Fitting a nanobody to a RelE family toxin

A surface that mixes hydrocarbon with charge asks two things of a binder: it must cover the nonpolar side chains closely, and it must give partners to any polar groups it takes away from water. That is the problem on this Paenibacillus protein, a RelE family toxin from a type II toxin-antitoxin system, where the site spans both strand and helix.

Target sequence: MFTIEFVSKRVEKEMNGFRKEEIITIQNVLEILTNNPRPLHLDYGSVNRCSEVKRIKAKRIRMFYTIDDKKGIIYIGKIDNRDSHCYGKNIRTWFTAS

Starting nanobody: QVQLQESGGGLVQPGGSLRLSCAASGRDFSRYGMGWFRQAPGKGREFVASIAGSWRYTDYTDSVKGRFTISRDNAKNTMYLQMNNLKPEDTATYYCARRRNPFSSSRVSSYKHWGQGTQVTVSS

Predicted complex (target, then binder):
Amino acid sequence: MFTIEFVSKRVEKEMNGFRKEEIITIQNVLEILTNNPRPLHLDYGSVNRCSEVKRIKAKRIRMFYTIDDKKGIIYIGKIDNRDSHCYGKNIRTWFTAS
Amino acid sequence: QVQLQESGGGLVQPGGSLRLSCAASGRDFSRYGMGWFRQAPGKGREFVASIAGSWRYTDYTDSVKGRFTISRDNAKNTMYLQMNNLKPEDTATYYCARRRNPFSSSRVSSYKHWGQGTQVTVSS
């Protein structure tokens, strides 16, 4: 069973920007990850050119995370409801705090 | 092991108010979703309200919306239930409960830790 950690307070605050129904969707997906960090039945994959970063899309919401299998921790780096066309080269900076 | 202790229950007239508190032991209180449940005689435990660990998400059963407010003070490791305009139907033992993750839930089975309960009686 995996523990969910948000990489910073920025990600926690992103949750406040969603509508109630969107927060429910996000919570349901993140609960699935605690038992199955690689959920093949969801819209799941690795990020291009950054394969350690995983992506799940549920409706219009995208969630980006990394998996520490040894510690049993999932690090949530970004939650967004926009098109992903503007994420290019910056994905790794979501997981490197400061 | 985490321990949860409810307080603030009592006897109150219809239309009255009570504020329940749930004090939690342990560290990292903000990492855990919390909830209030109640059990009337002859019934199972039913959902009242839930709150996420650190973001602004709360949920309520329909019969208490607009009358009850769940809140938390993560610095004091305490969750609250402000109950206004109390009705005889609100009479029950009220339980606080804590999850092992930061997400709220309305399901009894989602909660690992439970308090011993506090009695709320609404009667003239």

Residues are numbered sequentially along each chain, without antibody conventions. All the structures here are models, and every verdict on binding comes from calculation rather than experiment.

The toxin presents a strand running from Thr3 to Phe6, and helical residues from Glu12 to Thr34. From the nanobody's CDR2, Trp55 lies against the toxin's Phe6, Met15 and Gln27, and Tyr57 against Lys20, Ile23 and Ile24. From CDR3, Phe103 covers Ile4, Gln27, Leu30 and Glu31. Salt bridges join nanobody Arg31, Asp59 and Arg99 to toxin Glu5, Lys20 and Glu31, respectively. Every replacement is made in the nanobody, and each mutant is compared with the working design, the best one found up to that point.

R56N, in CDR2, gives a large predicted gain and becomes the working design. Arginine and asparagine both hydrogen-bond to the toxin's Asn16 through their backbone, so the local contact does not explain the result. The visible difference is in CDR3, where the nanobody's Asn101 gives up a hydrogen bond to Glu31, settles against Ile4 and bonds to that residue's backbone. This closer engagement of the strand may contribute.

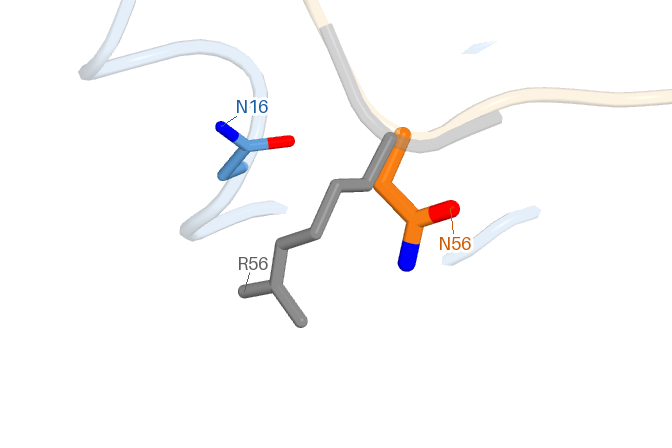
R56N beside the toxin's Asn16, with the old side chain in gray, the new one in orange and the target in blue. Dashes in these pictures mark polar contacts in a single prediction; a bond that most other predictions lack is treated as absent in the text.

With S54R, also in CDR2, computed binding goes down sharply. Serine hydrogen-bonds to the toxin's Glu12, while arginine lies against it and forms a salt bridge, which sounds attractive. But although the nanobody's Ser104 picks up a hydrogen bond to Gln27, Asn101 loses both its contacts with Ile4. I suspect that accommodating the long side chain disturbs the fit elsewhere. Ser54 stays.

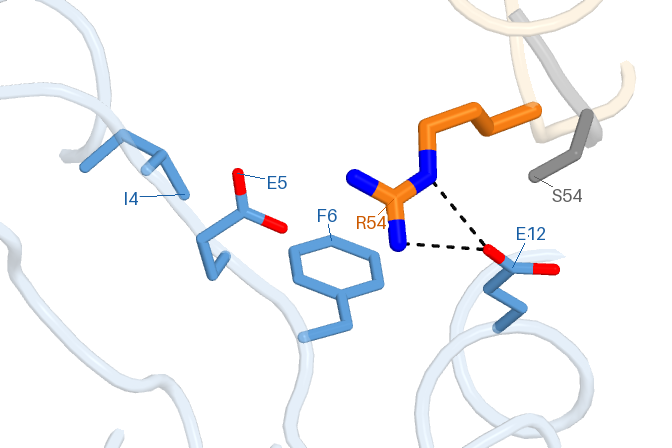
S54R with the toxin's Ile4, Glu5, Phe6 and Glu12.

F103L, in CDR3, improves the modelled interface and is carried forward. Leucine keeps the ring's contacts with the toxin's Gln27, Leu30 and Glu31 but no longer reaches Ile4. Beside it, the nanobody's Ser104 gains a hydrogen bond to Gln27, while Asn101 loses its bond to the Ile4 backbone. A smaller, more adaptable hydrophobe may seat the loop better against the helix.

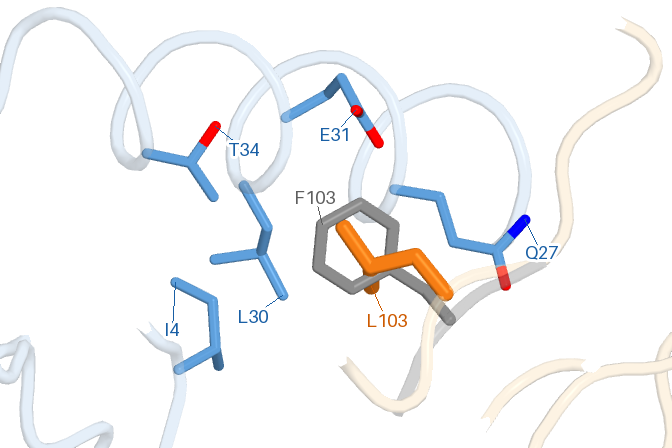
F103L among the toxin's Ile4, Gln27, Leu30, Glu31 and Thr34.

P102W, one residue earlier, is expected to hurt badly and is dropped. Proline rests on the toxin's Ile4 and Phe6, giving nonpolar contact while restraining the loop's backbone. The tryptophan mutant cannot be placed reliably on the toxin, so there are no new contacts to interpret. Added bulk and lost rigidity are both plausible causes.

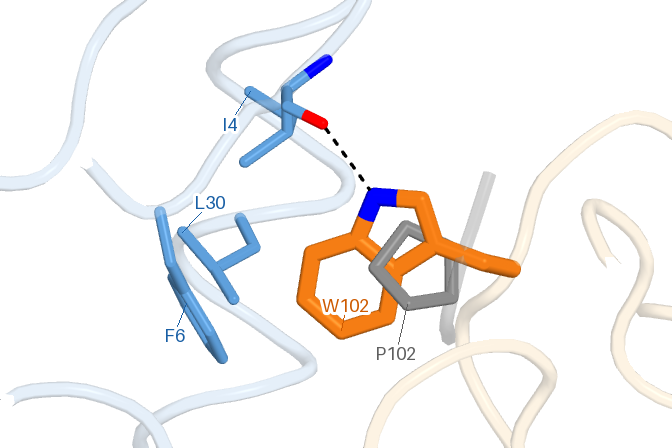
P102W near the toxin's Ile4, Phe6 and Leu30.

Back in CDR2, N56L leaves computed binding about level, and asparagine is retained. Leucine preserves the backbone hydrogen bond to the toxin's Asn16 and also leans against that residue. The extra nonpolar contact apparently counts for little on a polar amide.

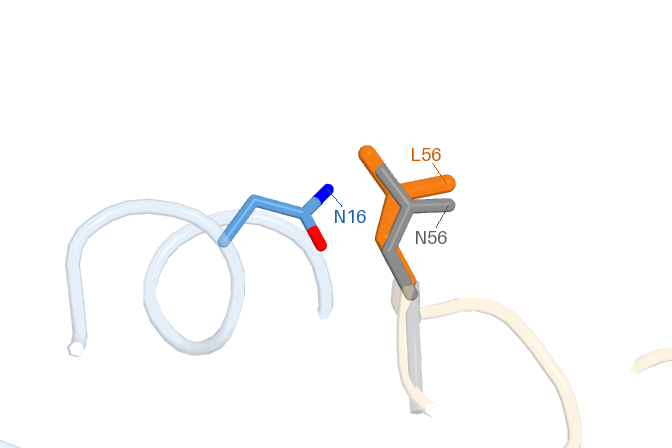
N56L next to the toxin's Asn16.

T58I, further along CDR2, is expected to be a weaker binder and is set aside. Threonine makes a backbone hydrogen bond to the toxin's Lys20, whereas isoleucine only grazes that lysine. The nanobody's Ser54 moves into contact with Glu12, without making up the difference. Both side chains branch at the beta carbon, so trading a hydroxyl for more hydrocarbon may be enough to shift the backbone.

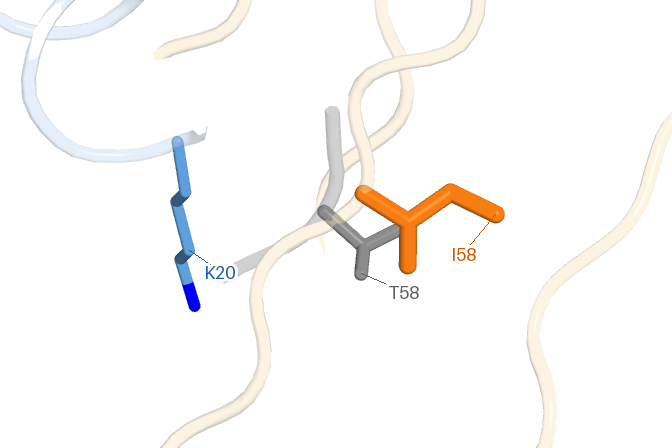
T58I beside the toxin's Lys20.

S104Q, in CDR3, brings a large predicted loss, so serine remains. The serine hydrogen-bonds to the toxin's Gln27, and glutamine could in principle do likewise, but this mutant yields no trustworthy model of the complex. Its longer reach may be hard to accommodate, though no contacts are available to confirm that.

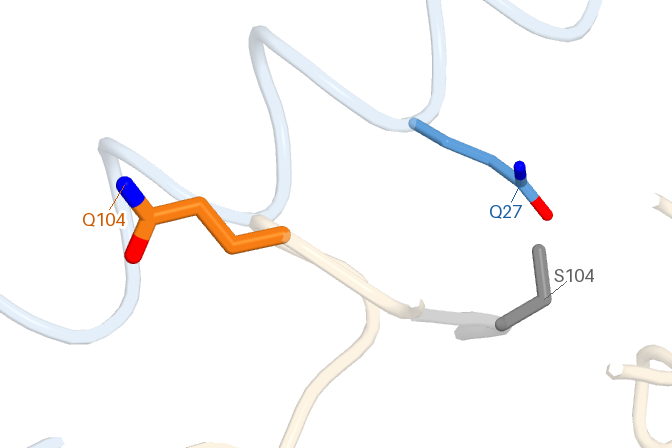
S104Q and the toxin's Gln27, with the mutant laid onto the working design's pose.

With N56Q the modelled interface is essentially unchanged, and the working design stands. Glutamine extends the amide by one methylene and makes the same backbone hydrogen bond to the toxin's Asn16, as one would expect of a contact that does not use the side chain.

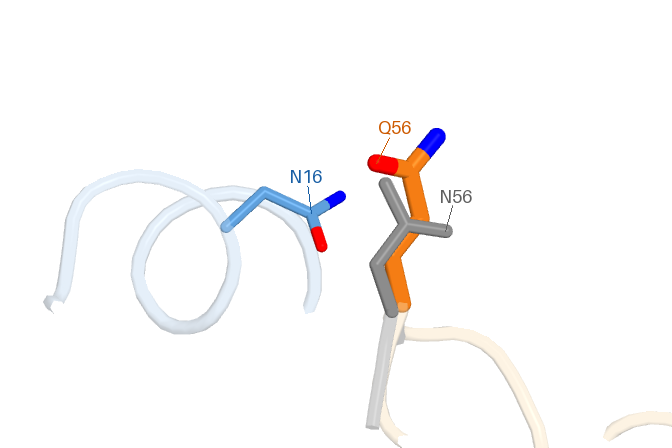
N56Q alongside the toxin's Asn16.

N56R, which restores the starting residue, is predicted to be neutral and is not adopted. Arginine keeps the backbone bond and lies against the toxin's Asn16. This is surprising given the large effect of R56N, but the nanobody now carries Leu103. The earlier advantage may have depended on that context, and it cannot be read as a general preference for asparagine.

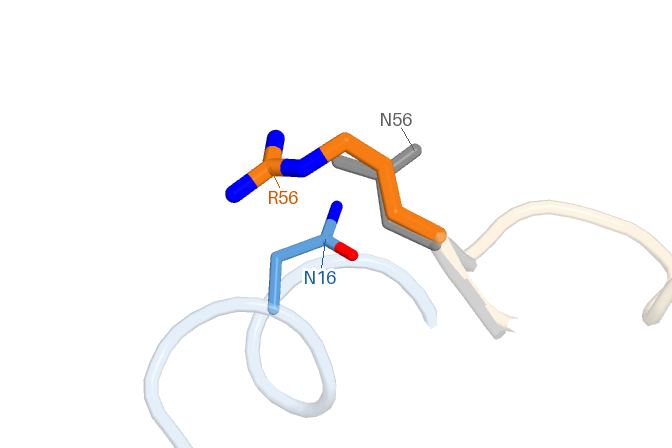
N56R with the toxin's Asn16.

T58E is expected neither to help nor to hurt, and threonine stays. Glutamate preserves the backbone hydrogen bond to the toxin's Lys20 but forms no salt bridge with it, and the nanobody's Ser104 loses its bond to Gln27. Taken with isoleucine, this suggests that a polar residue that maintains the backbone contact is sufficient here.

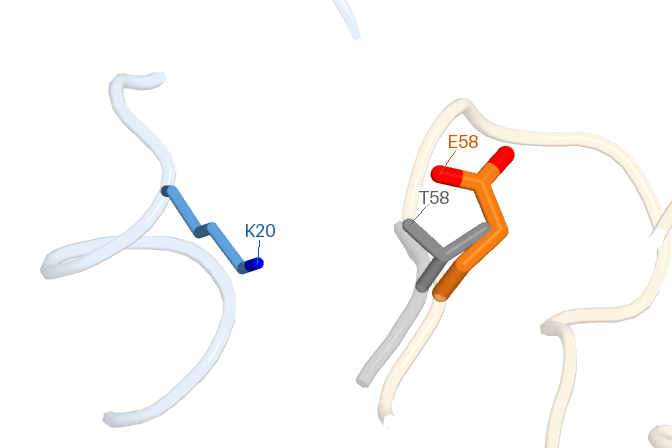
T58E near the toxin's Lys20.

S104R makes the modelled interface deteriorate markedly and is discarded. Arginine bonds to the toxin's Gln27 through its backbone, in place of the serine's bond, and the disturbance spreads to CDR2. The nanobody's Trp55 loses both its hydrogen bond and its close contact with Gln27, and Tyr57 comes away from Lys20, although Ser54 gains a backbone bond to Asn16. A long side chain seems to crowd the region where the two loops share Gln27.

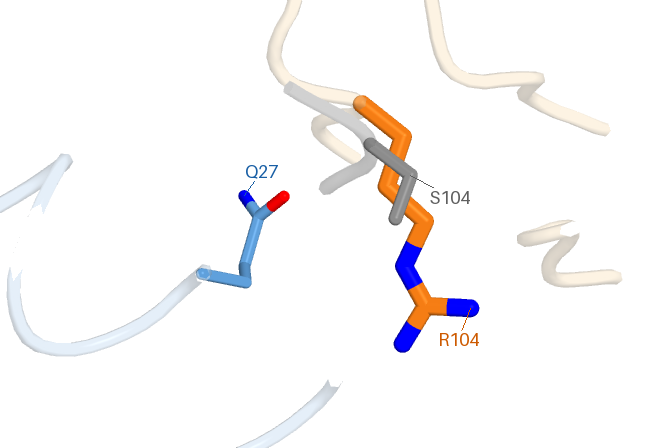
S104R at the toxin's Gln27.

For P102L, computed binding goes down steeply, and proline is kept. Leucine still touches the toxin's Phe6 but loses Ile4. Since tryptophan also fares poorly, hydrophobicity alone is evidently insufficient, and proline's compact ring or its constraint on the backbone probably matters.

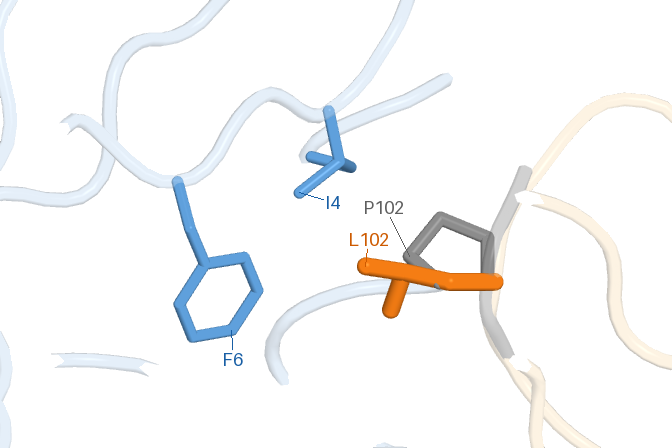
P102L with the toxin's Ile4 and Phe6.

S104Y produces a predicted loss and goes no further. Tyrosine lies against the toxin's Gln27 and makes a backbone hydrogen bond to it, but the nanobody's Trp55 again loses both its interactions with that residue. Ser54 gains contact with Glu12. The new ring appears to win its place at the expense of an existing one.

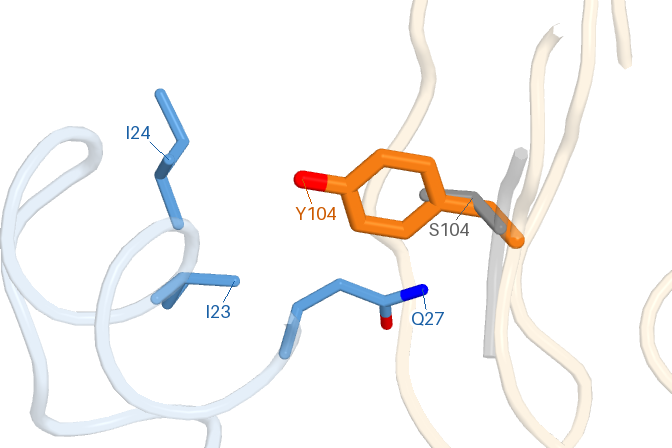
S104Y near the toxin's Ile23, Ile24 and Gln27.

W55F, in CDR2, is expected to be a stronger binder and becomes the working design. Phenylalanine cannot make the indole's hydrogen bond to the toxin's Gln27, but it keeps contact with Phe6, Met15 and Gln27 and adds Ile23. The nanobody's Ser54 trades its hydrogen bond to Glu12 for close contact with Glu12 and Phe6, and Ser104 now bonds to Gln27 through its backbone. The smaller ring probably fits this largely nonpolar patch well enough to outweigh the lost hydrogen bonds.

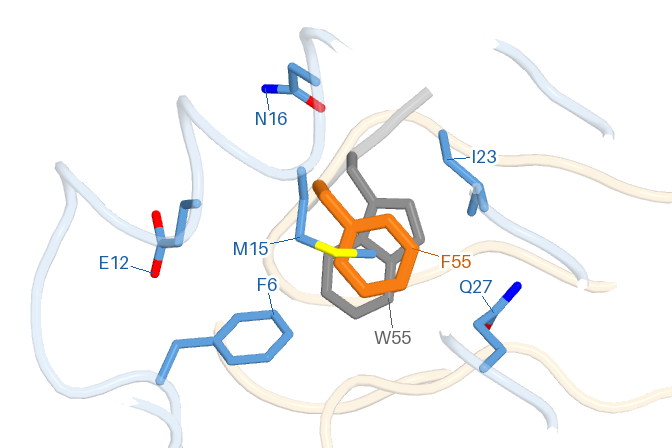
W55F among the toxin's Phe6, Glu12, Met15, Asn16, Ile23 and Gln27.

S109L, in CDR3, makes no appreciable difference to computed binding and is not retained. Neither serine nor leucine has a persistent contact with the toxin, so the added hydrocarbon has nothing on the target to cover.

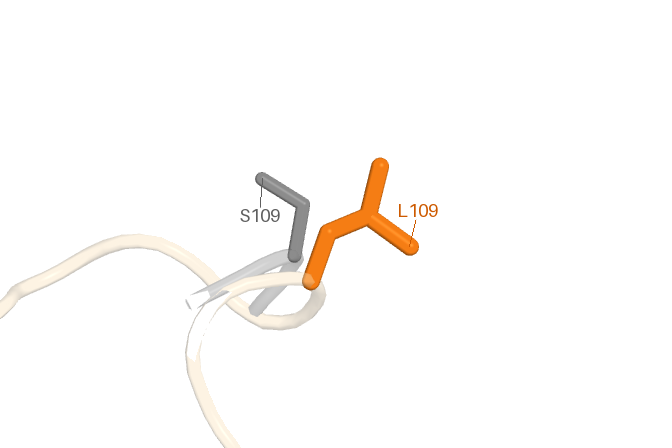
S109L, with no toxin residue close enough to be drawn.

R100L, in the same loop, also leaves the prediction about where it was, and arginine stays. Both side chains merely brush the toxin's Thr3. Charge seems to matter little at this edge of the interface.

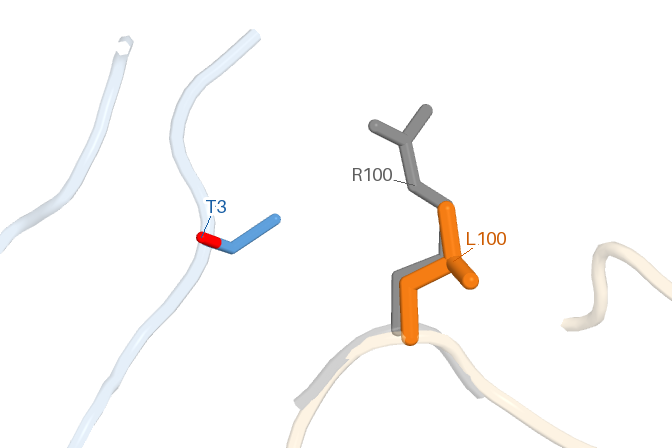
R100L beside the toxin's Thr3.

S104K is expected to hurt severely and is rejected. Serine's backbone bond to the toxin's Gln27 should in principle be available to lysine too, but the mutant has no dependable placement on the target. The result resembles those for glutamine and arginine, the other long polar side chains tried here.

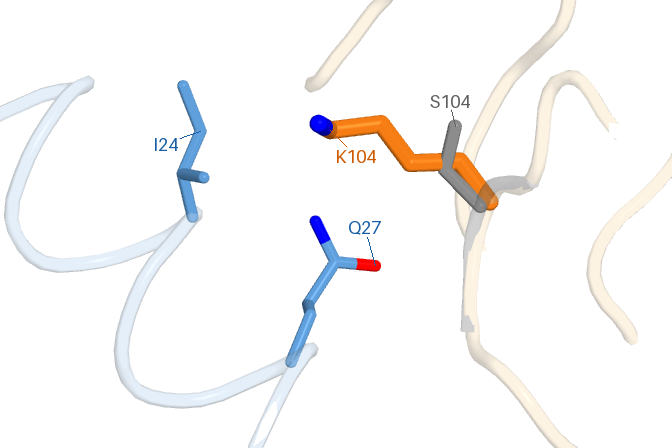
S104K near the toxin's Ile24 and Gln27, with the mutant laid onto the working design's pose.

With S104L the modelled interface deteriorates, and serine is kept. Leucine retains the backbone bond and touches the toxin's Gln27, as does the neighboring Leu103. However, the nanobody's Phe55 loses Gln27 and Tyr57 loses Ile24. As with arginine and tyrosine, extra bulk in CDR3 appears to displace CDR2.

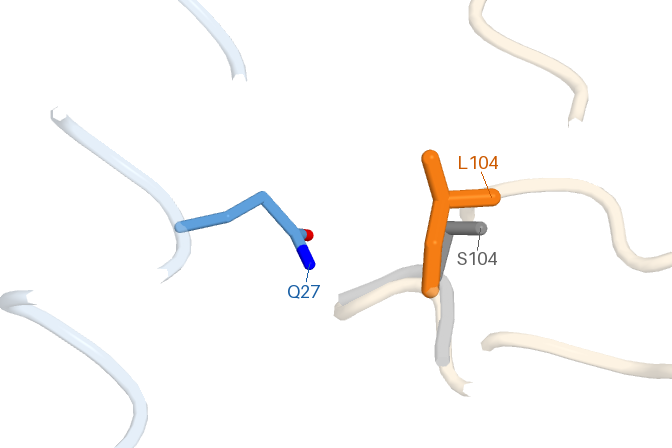
S104L against the toxin's Gln27.

The best design overall carries R56N+F103L+W55F. It has a confidently modelled interface and is predicted to bind far better than the starting nanobody.

Final nanobody: QVQLQESGGGLVQPGGSLRLSCAASGRDFSRYGMGWFRQAPGKGREFVASIAGSFNYTDYTDSVKGRFTISRDNAKNTMYLQMNNLKPEDTATYYCARRRNPLSSSRVSSYKHWGQGTQVTVSS

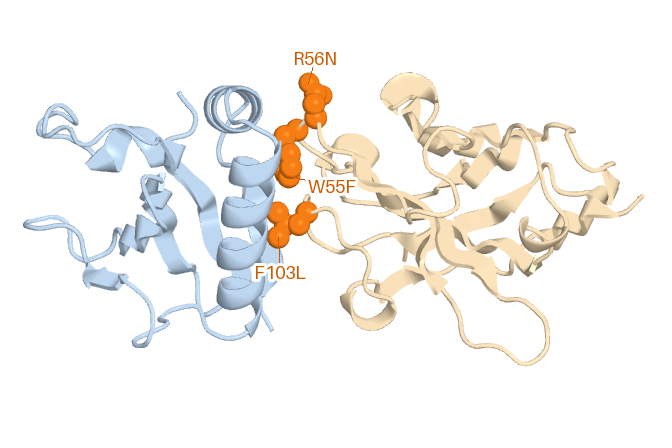
The final complex, with the toxin in pale blue, the nanobody in pale orange and the side chains that differ from the start as orange spheres.

The predictions favor a closely fitted nonpolar center built from side chains of moderate size. In CDR2, that means phenylalanine at 55 against the toxin's Phe6, Met15, Ile23 and Gln27, with Tyr57 over Lys20, Ile23 and Ile24. In CDR3, it means proline at 102 on Ile4 and Phe6, Asn101 beside Ile4, and leucine at 103 against Leu30 and Glu31. Salt bridges from the nanobody's Arg31 to Glu5 and from Arg99 to Glu31 complete the interface, although those two positions, like 57 and 101, were never varied.

The models also favor keeping serine at nanobody positions 54 and 104, most clearly at 104, where every larger residue tried lowers computed binding. Position 56 uses its backbone to hold the toxin's Asn16 and accepts varied side chains once Leu103 is present. Position 58 does better polar than as isoleucine, while 100 and 109 are indifferent to leucine. What to avoid, on these predictions, is replacing Pro102, crowding the toxin's Gln27, or reaching for Glu12 with an arginine at 54, since a new contact is of little use if it unseats those around it.